The target is the protein Bbp46. Its binding site combines helical surfaces with loops and a short stretch of strand, and the binder is an antibody Fv.

Target sequence: MTVRDNMLRVENARVRVQEHCMCARFHEDRTHYFVEYPPGFRFGGCRVSKGMGAARALDVLLTRMEQHWKDEQL

Starting design: VH: QVQLPESGPRLVKPSETLSLTCSVSGESTPTSSNGPTWIRQHPGKGLEWIGNILSSGLALYSPSLKTRLTISIDTSKNQFYLRLNSATAADTAVYYCARLHLEYTPSGNWIYGMDVWGQGTTVTVSS VL: DIVMTQSPLSLPVTPGEPASISCRSSQSLLSFYGNNLLDWYLQKPGQSPQLLIYLASNRYSGVPDRFSGSGSGTYFTLKISRVEAEDVGVYYCMQNFMPPFTFGQGTKVEIK

Numbering is sequential along each chain, not by an antibody scheme. Initially, heavy-chain CDR-H2 covers target E19, H20, W69 and K70, while the light-chain loops gather around target M22 to F26. Each round mutates the template, the best design so far. All structures and effects on binding described here are computed predictions, not laboratory measurements.

## Round 1

Is complex formation favoured or disfavoured by heavy-chain I to Y at position 111 and Y to R at 112, with light-chain F to W at 32?

Result: Favoured, the model predicts, and this becomes the template. Light-chain W32 keeps target R25 and trades the phenylalanine's broader packing for a hydrogen bond to the target C23 backbone. Heavy-chain R112 gives up target M22, which Y111 only brushes, while the heavy-chain Y61 backbone gains a hydrogen bond to target Q73. The new bonds may outweigh the lost packing, but no single mutation can be credited.

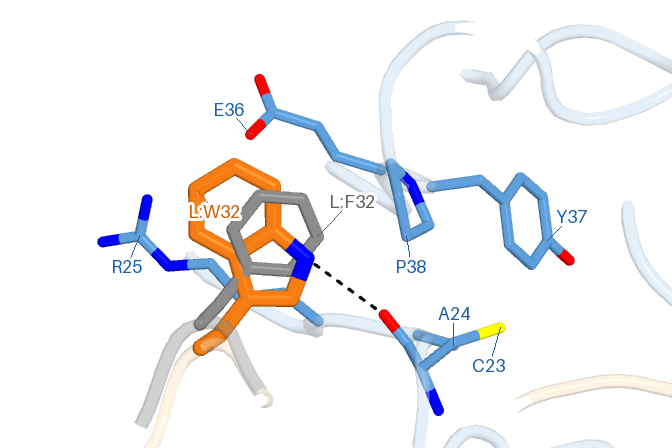
Light-chain F to W at position 32 near target C23, R25 and P38, with the old side chain gray, the new one orange and target residues blue. These views use one predicted model apiece and draw its polar contacts as dashes; only those that persist from model to model count as bonds in the text.

## Round 2

Do heavy-chain Y to D at position 61 and light-chain Y to G at 33 leave binding unchanged?

Result: No, predicted binding goes down, and the template stays. Without a side chain, light-chain G33 cannot rest against target Q18 as tyrosine does. Heavy-chain D61 loses the backbone hydrogen bond to target Q73. Either loss could matter.

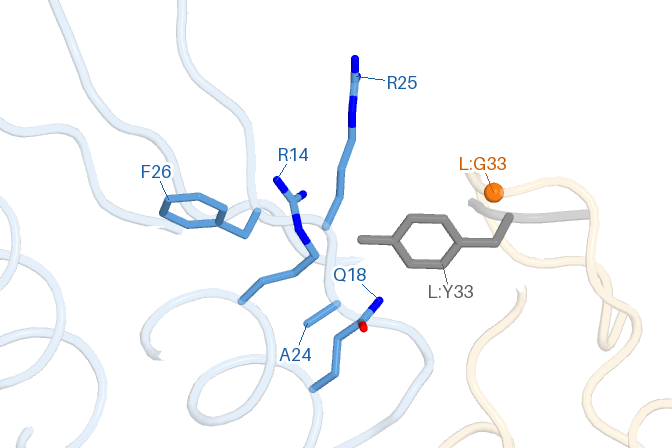
Light-chain Y to G at position 33, near target R14, Q18 and F26.

## Round 3

Do heavy-chain R to K at position 112 and light-chain W to D at 32 sacrifice binding strength?

Result: Yes, modelled strength is sacrificed, so neither is kept. Light-chain D32 still meets target R25, but forms no salt bridge and loses the bond to the C23 backbone. Heavy-chain 112 has no lasting contact either way, though heavy-chain hydrogen bonds to target E72 and Q73 disappear elsewhere.

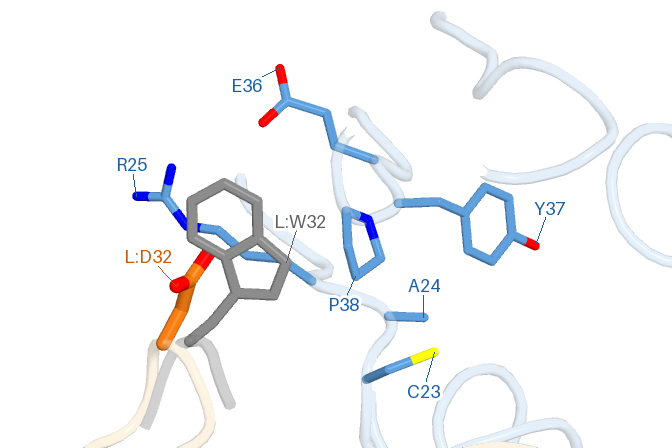
Light-chain W to D at position 32, near target C23 and R25.

## Round 4

Is complex formation favoured by heavy-chain G to W at position 108 and Y to N at 111, with light-chain W to E at 32?

Result: It is strongly disfavoured in the prediction, and the template stands. No reliable bound arrangement emerges, so new contacts are unknown. Heavy-chain G108 lies close to target R14 and Q18, where tryptophan may not fit, and the aromatic rings near target M22 and R25 are both removed.

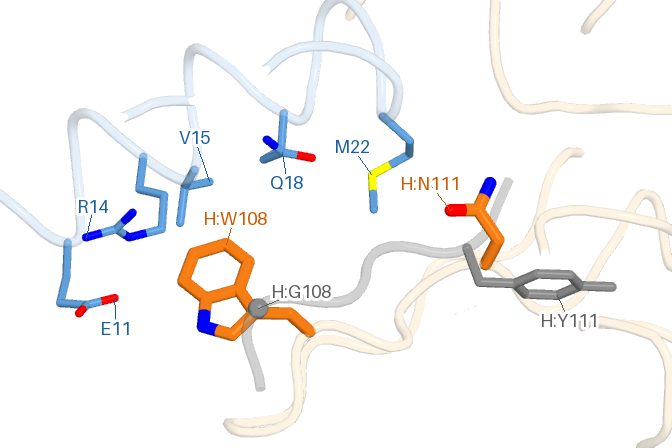
Heavy-chain G to W at position 108 and Y to N at 111, near target R14, Q18 and M22.

## Round 5

Do heavy-chain N to A at position 34, L to Y at 60 and Y to K at 104 leave binding unchanged?

Result: Yes, computed binding is about the same, and the template is retained. Heavy-chain Y60 covers target W69 and Q73 as leucine does, and position 34 still only grazes target E19. Heavy-chain K104 exchanges packing against target V15 for a salt bridge with E11, possibly an even trade.

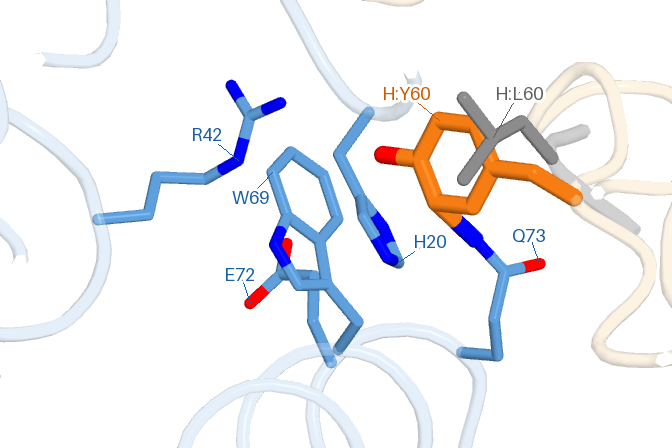
Heavy-chain L to Y at position 60, near target W69 and Q73.

## Round 6

Do light-chain S to N at position 31 and L to Q at 37 sacrifice binding strength?

Result: No, predicted strength improves, and both enter the template. Light-chain Q37 lies against target M22 as leucine does, while N31 skims target Q18 as well as M22. Amides may suit this partly polar surface, but the contacts change too little to explain the gain.

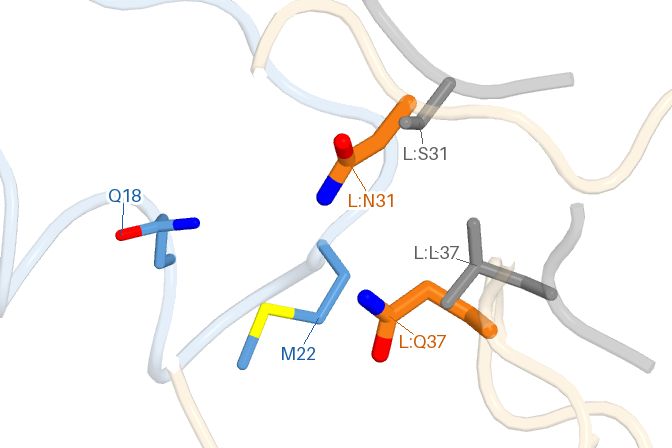
Light-chain S to N at position 31 and L to Q at 37, near target Q18 and M22.

## Round 7

Is complex formation favoured or disfavoured by heavy-chain L to E at position 54, L to P at 58 and Y to L at 111?

Result: Heavily disfavoured in the model, which cannot place the binder with confidence. In the template, which stays, heavy-chain L54 contacts target E19 and H20, and L58 contacts target W69 and K70. Glutamate might repel E19, and proline might distort CDR-H2.

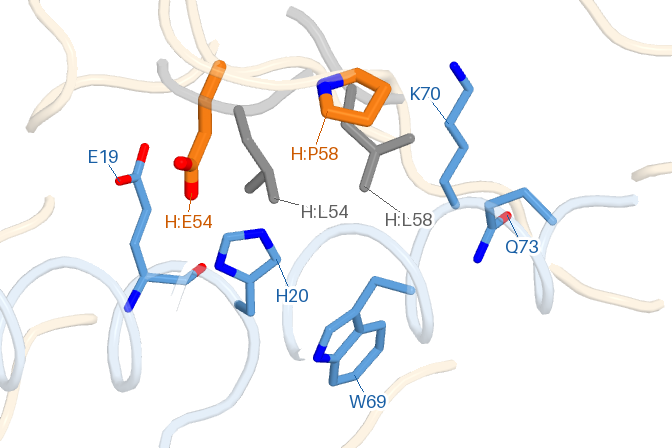
Heavy-chain L to E at position 54 and L to P at 58, laid onto the template's pose near target E19, H20, W69 and K70.

## Round 8

Do heavy-chain T to S at position 29 and L to K at 60 leave binding unchanged?

Result: Yes, expected binding is roughly unchanged, and neither is adopted. Heavy-chain K60 leaves target W69 and Q73 to lean on and hydrogen-bond with H20. This may offset the contacts that heavy-chain L58 and Y61 lose along the target's W69 helix. Heavy-chain 29 makes no stable contact in either form.

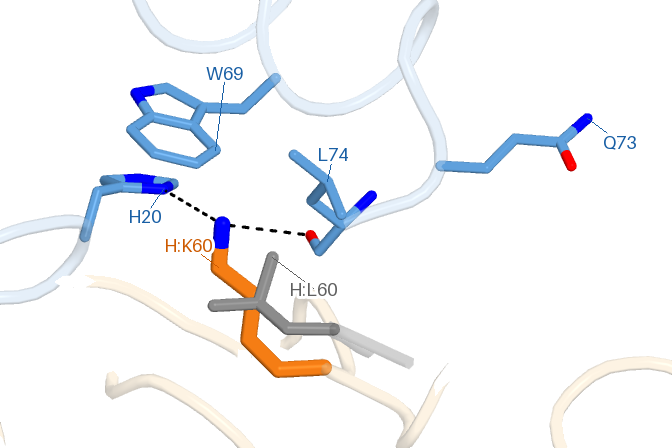
Heavy-chain L to K at position 60, near target H20, W69 and Q73.

## Round 9

Do heavy-chain N to G at position 109 and light-chain F to I at 101 sacrifice binding strength?

Result: No, computed strength improves, giving a new template. Heavy-chain G109 makes a backbone hydrogen bond to target Q18, where asparagine has no lasting contact, perhaps because glycine lets the loop turn more freely. Light-chain N31 also gains a bond to the target M22 backbone. Light-chain 101 stays off the interface, but could contribute indirectly.

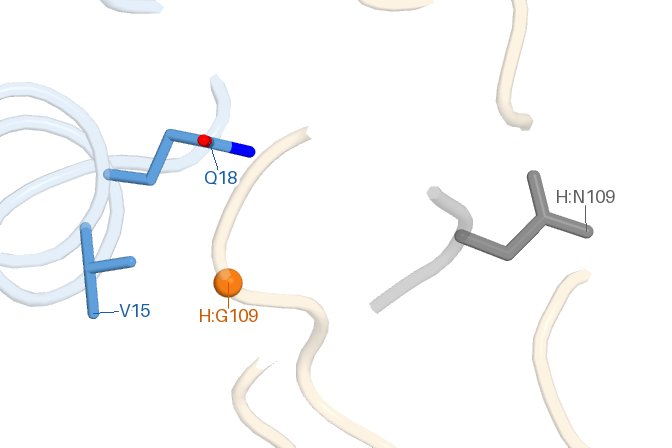
Heavy-chain N to G at position 109 near target V15 and Q18, with the old binder laid onto the new pose.

## Round 10

Is complex formation favoured or disfavoured by light-chain W to D at position 32 and F to I at 97?

Result: Strongly disfavoured in the prediction, so the template stays. Light-chain I97 keeps its backbone bond with target C23 and adds one with M22, but no longer reaches P38. Light-chain D32 remains against target R25. Light-chain M98 loses target F41 and heavy-chain L60 loses target W69, suggesting that the extra bond cannot replace nonpolar packing.

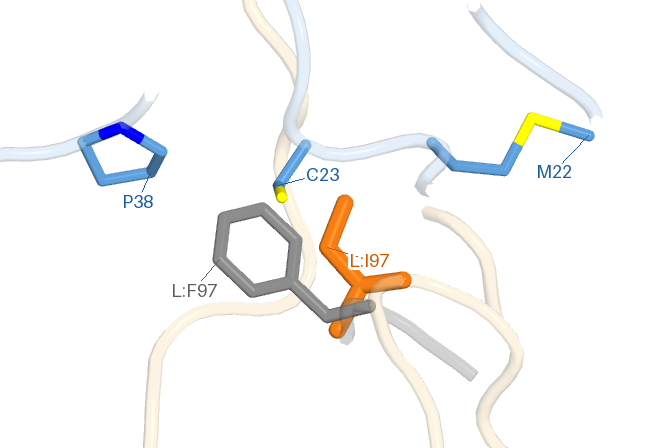
Light-chain F to I at position 97, near target M22, C23 and P38.

## Round 11

Do heavy-chain L to Y at position 54 and W to S at 110, with light-chain W to Q at 32, leave binding unchanged?

Result: No, predicted binding falls sharply, and all are discarded. Tyrosine may crowd target E19 and H20, while the binder loses one tryptophan against target R25 and another near Q18 and M22. Without a trustworthy modelled complex, the cause remains uncertain.

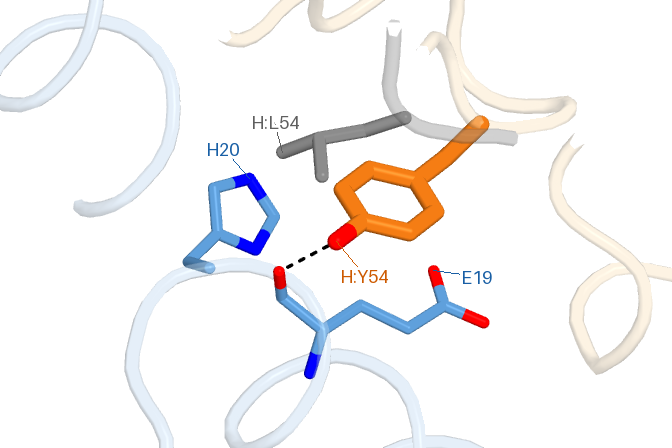
Heavy-chain L to Y at position 54, near target E19 and H20.

## Round 12

Do heavy-chain L to F at position 54 and G to P at 108, with light-chain P to T at 99, sacrifice binding strength?

Result: Yes, modelled strength drops, and the template holds. Light-chain T99 adds a hydrogen bond to target R42 but forfeits the proline ring's packing against C21 and W69. Heavy-chain F54 keeps leucine's partners, while P108 loses glycine's light contact with target R14, V15 and Q18. Nearby, heavy-chain W110 and R112 gain contacts as Y104 and Y111 lose them, suggesting that CDR-H3 rearranges.

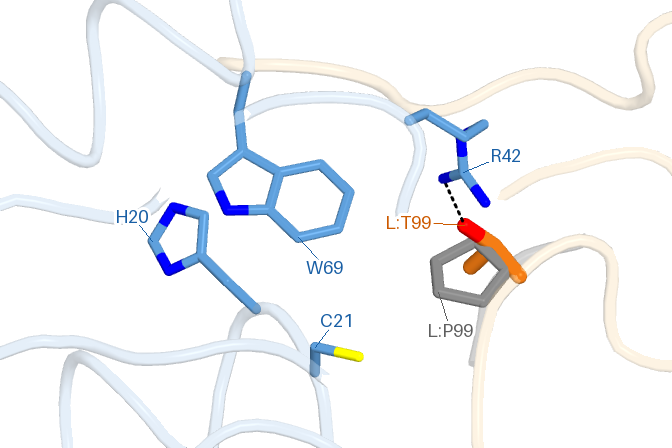
Light-chain P to T at position 99, near target C21, R42 and W69.

## Round 13

Is complex formation favoured or disfavoured by heavy-chain L to M at position 54 and S to G at 55?

Result: Disfavoured, by the model's estimate, and neither is kept. Both loosen the hold on target E19, which plausibly explains the decline. Heavy-chain M54 retains only target H20, and G55 loses serine's side-chain and backbone hydrogen bonds to the glutamate.

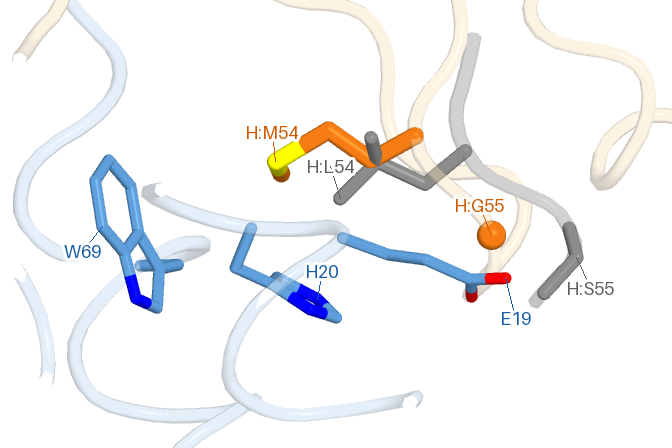
Heavy-chain L to M at position 54 and S to G at 55, near target E19 and H20.

## Round 14

Do heavy-chain L to F at position 54 and light-chain N to D at 31 leave binding unchanged?

Result: No, computed binding goes down, and the template remains. Light-chain D31 loses the hydrogen bond to the target M22 backbone, probably because aspartate lacks asparagine's amide donor. Heavy-chain F54 still meets target E19 and H20, though a cost from its bulk cannot be excluded.

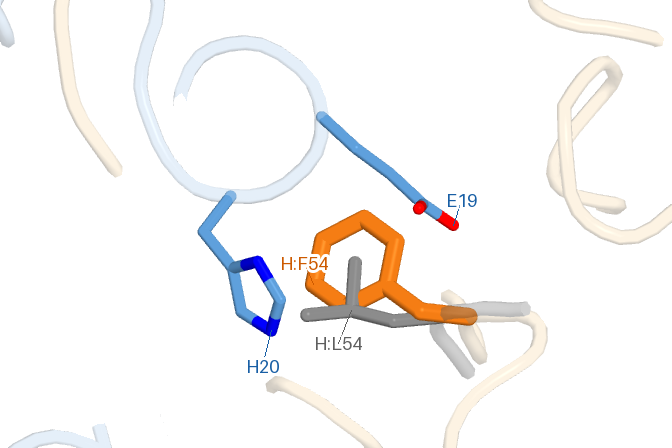
Heavy-chain L to F at position 54, near target E19 and H20.

## Round 15

Do light-chain N to F at position 31 and M to F at 98 sacrifice binding strength?

Result: Yes, predicted strength is sacrificed, so both are dropped. Light-chain F31 replaces the bond to the target M22 backbone with packing against Q18 and M22, while neighbouring Y33 loses target Q18 and CDR-H3 contacts shift. Light-chain F98 keeps target F41 but loses C23, so flexible methionine may fit between them better.

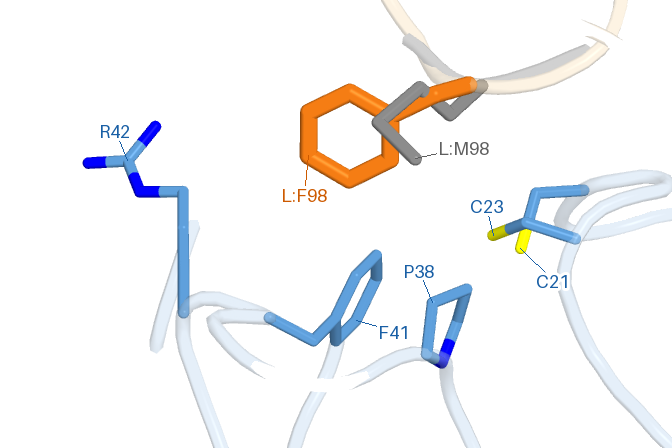
Light-chain M to F at position 98, near target C23 and F41.

## Round 16

Is complex formation favoured or disfavoured by heavy-chain S to T at position 56 and light-chain F to K at 97?

Result: Greatly disfavoured in the model, and the template stays. Heavy-chain T56 sits more firmly against target E66. Light-chain K97 bonds through its backbone to target M22 and C23, but loses P38 and brings charge to a nonpolar patch. Light-chain N31 also loses its bond to target M22, and M98 its contact with target F41.

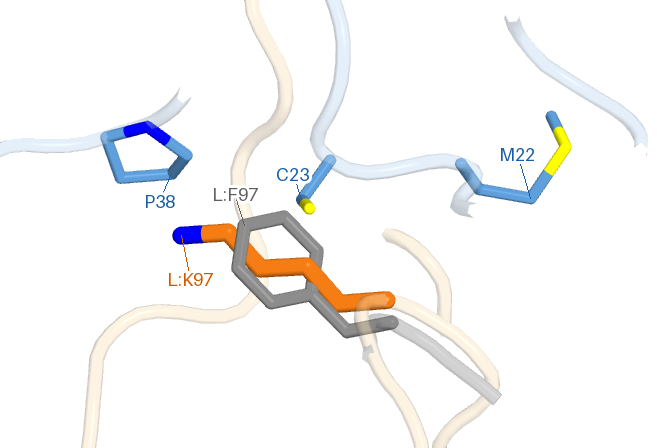
Light-chain F to K at position 97, near target M22, C23 and P38.

## Which design comes out best?

The round 9 template does, with predicted binding far better than at the start. It carries heavy-chain G109, Y111 and R112, and light-chain N31, W32, Q37 and I101.

Final design: VH: QVQLPESGPRLVKPSETLSLTCSVSGESTPTSSNGPTWIRQHPGKGLEWIGNILSSGLALYSPSLKTRLTISIDTSKNQFYLRLNSATAADTAVYYCARLHLEYTPSGGWYRGMDVWGQGTTVTVSS VL: DIVMTQSPLSLPVTPGEPASISCRSSQSLLNWYGNNQLDWYLQKPGQSPQLLIYLASNRYSGVPDRFSGSGSGTYFTLKISRVEAEDVGVYYCMQNFMPPITFGQGTKVEIK

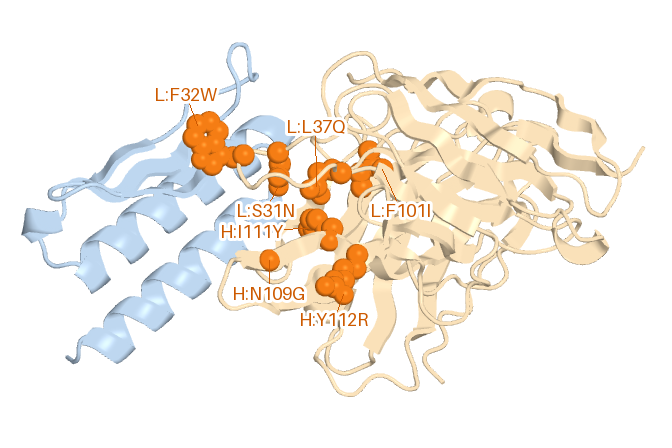
The whole final complex, with the target pale blue, the binder pale orange and side chains that differ from the start as orange spheres.

## What does Bbp46 want from a binder?

The predictions favour backbone hydrogen bonds surrounded by close packing at target M22 and C23. Light-chain N31 supplies an amide for the M22 backbone, and Q37 rests against the same residue. Aromatic light-chain F97 spans target C23 and P38, flexible M98 reaches target F41, and P99 covers target C21 and W69. Light-chain W32 and Y33 lay rings against target R25 and Q18.

On the heavy-chain side, they favour leucine at 54 and a small hydroxyl at 55 for target E19, glycine at 109 for target Q18, and tyrosine at 111, which in the final design contacts target E19 and M22. Heavy-chain L58, L60 and Y61 line the target's W69 helix, with position 60 appearing tolerant of change.

The predictions discourage replacing heavy-chain L54 or G108, removing the rings at light-chain 32, 33 or 97, and placing acids at light-chain 31 or 32. Because every round combines mutations, each single-position preference remains an inference.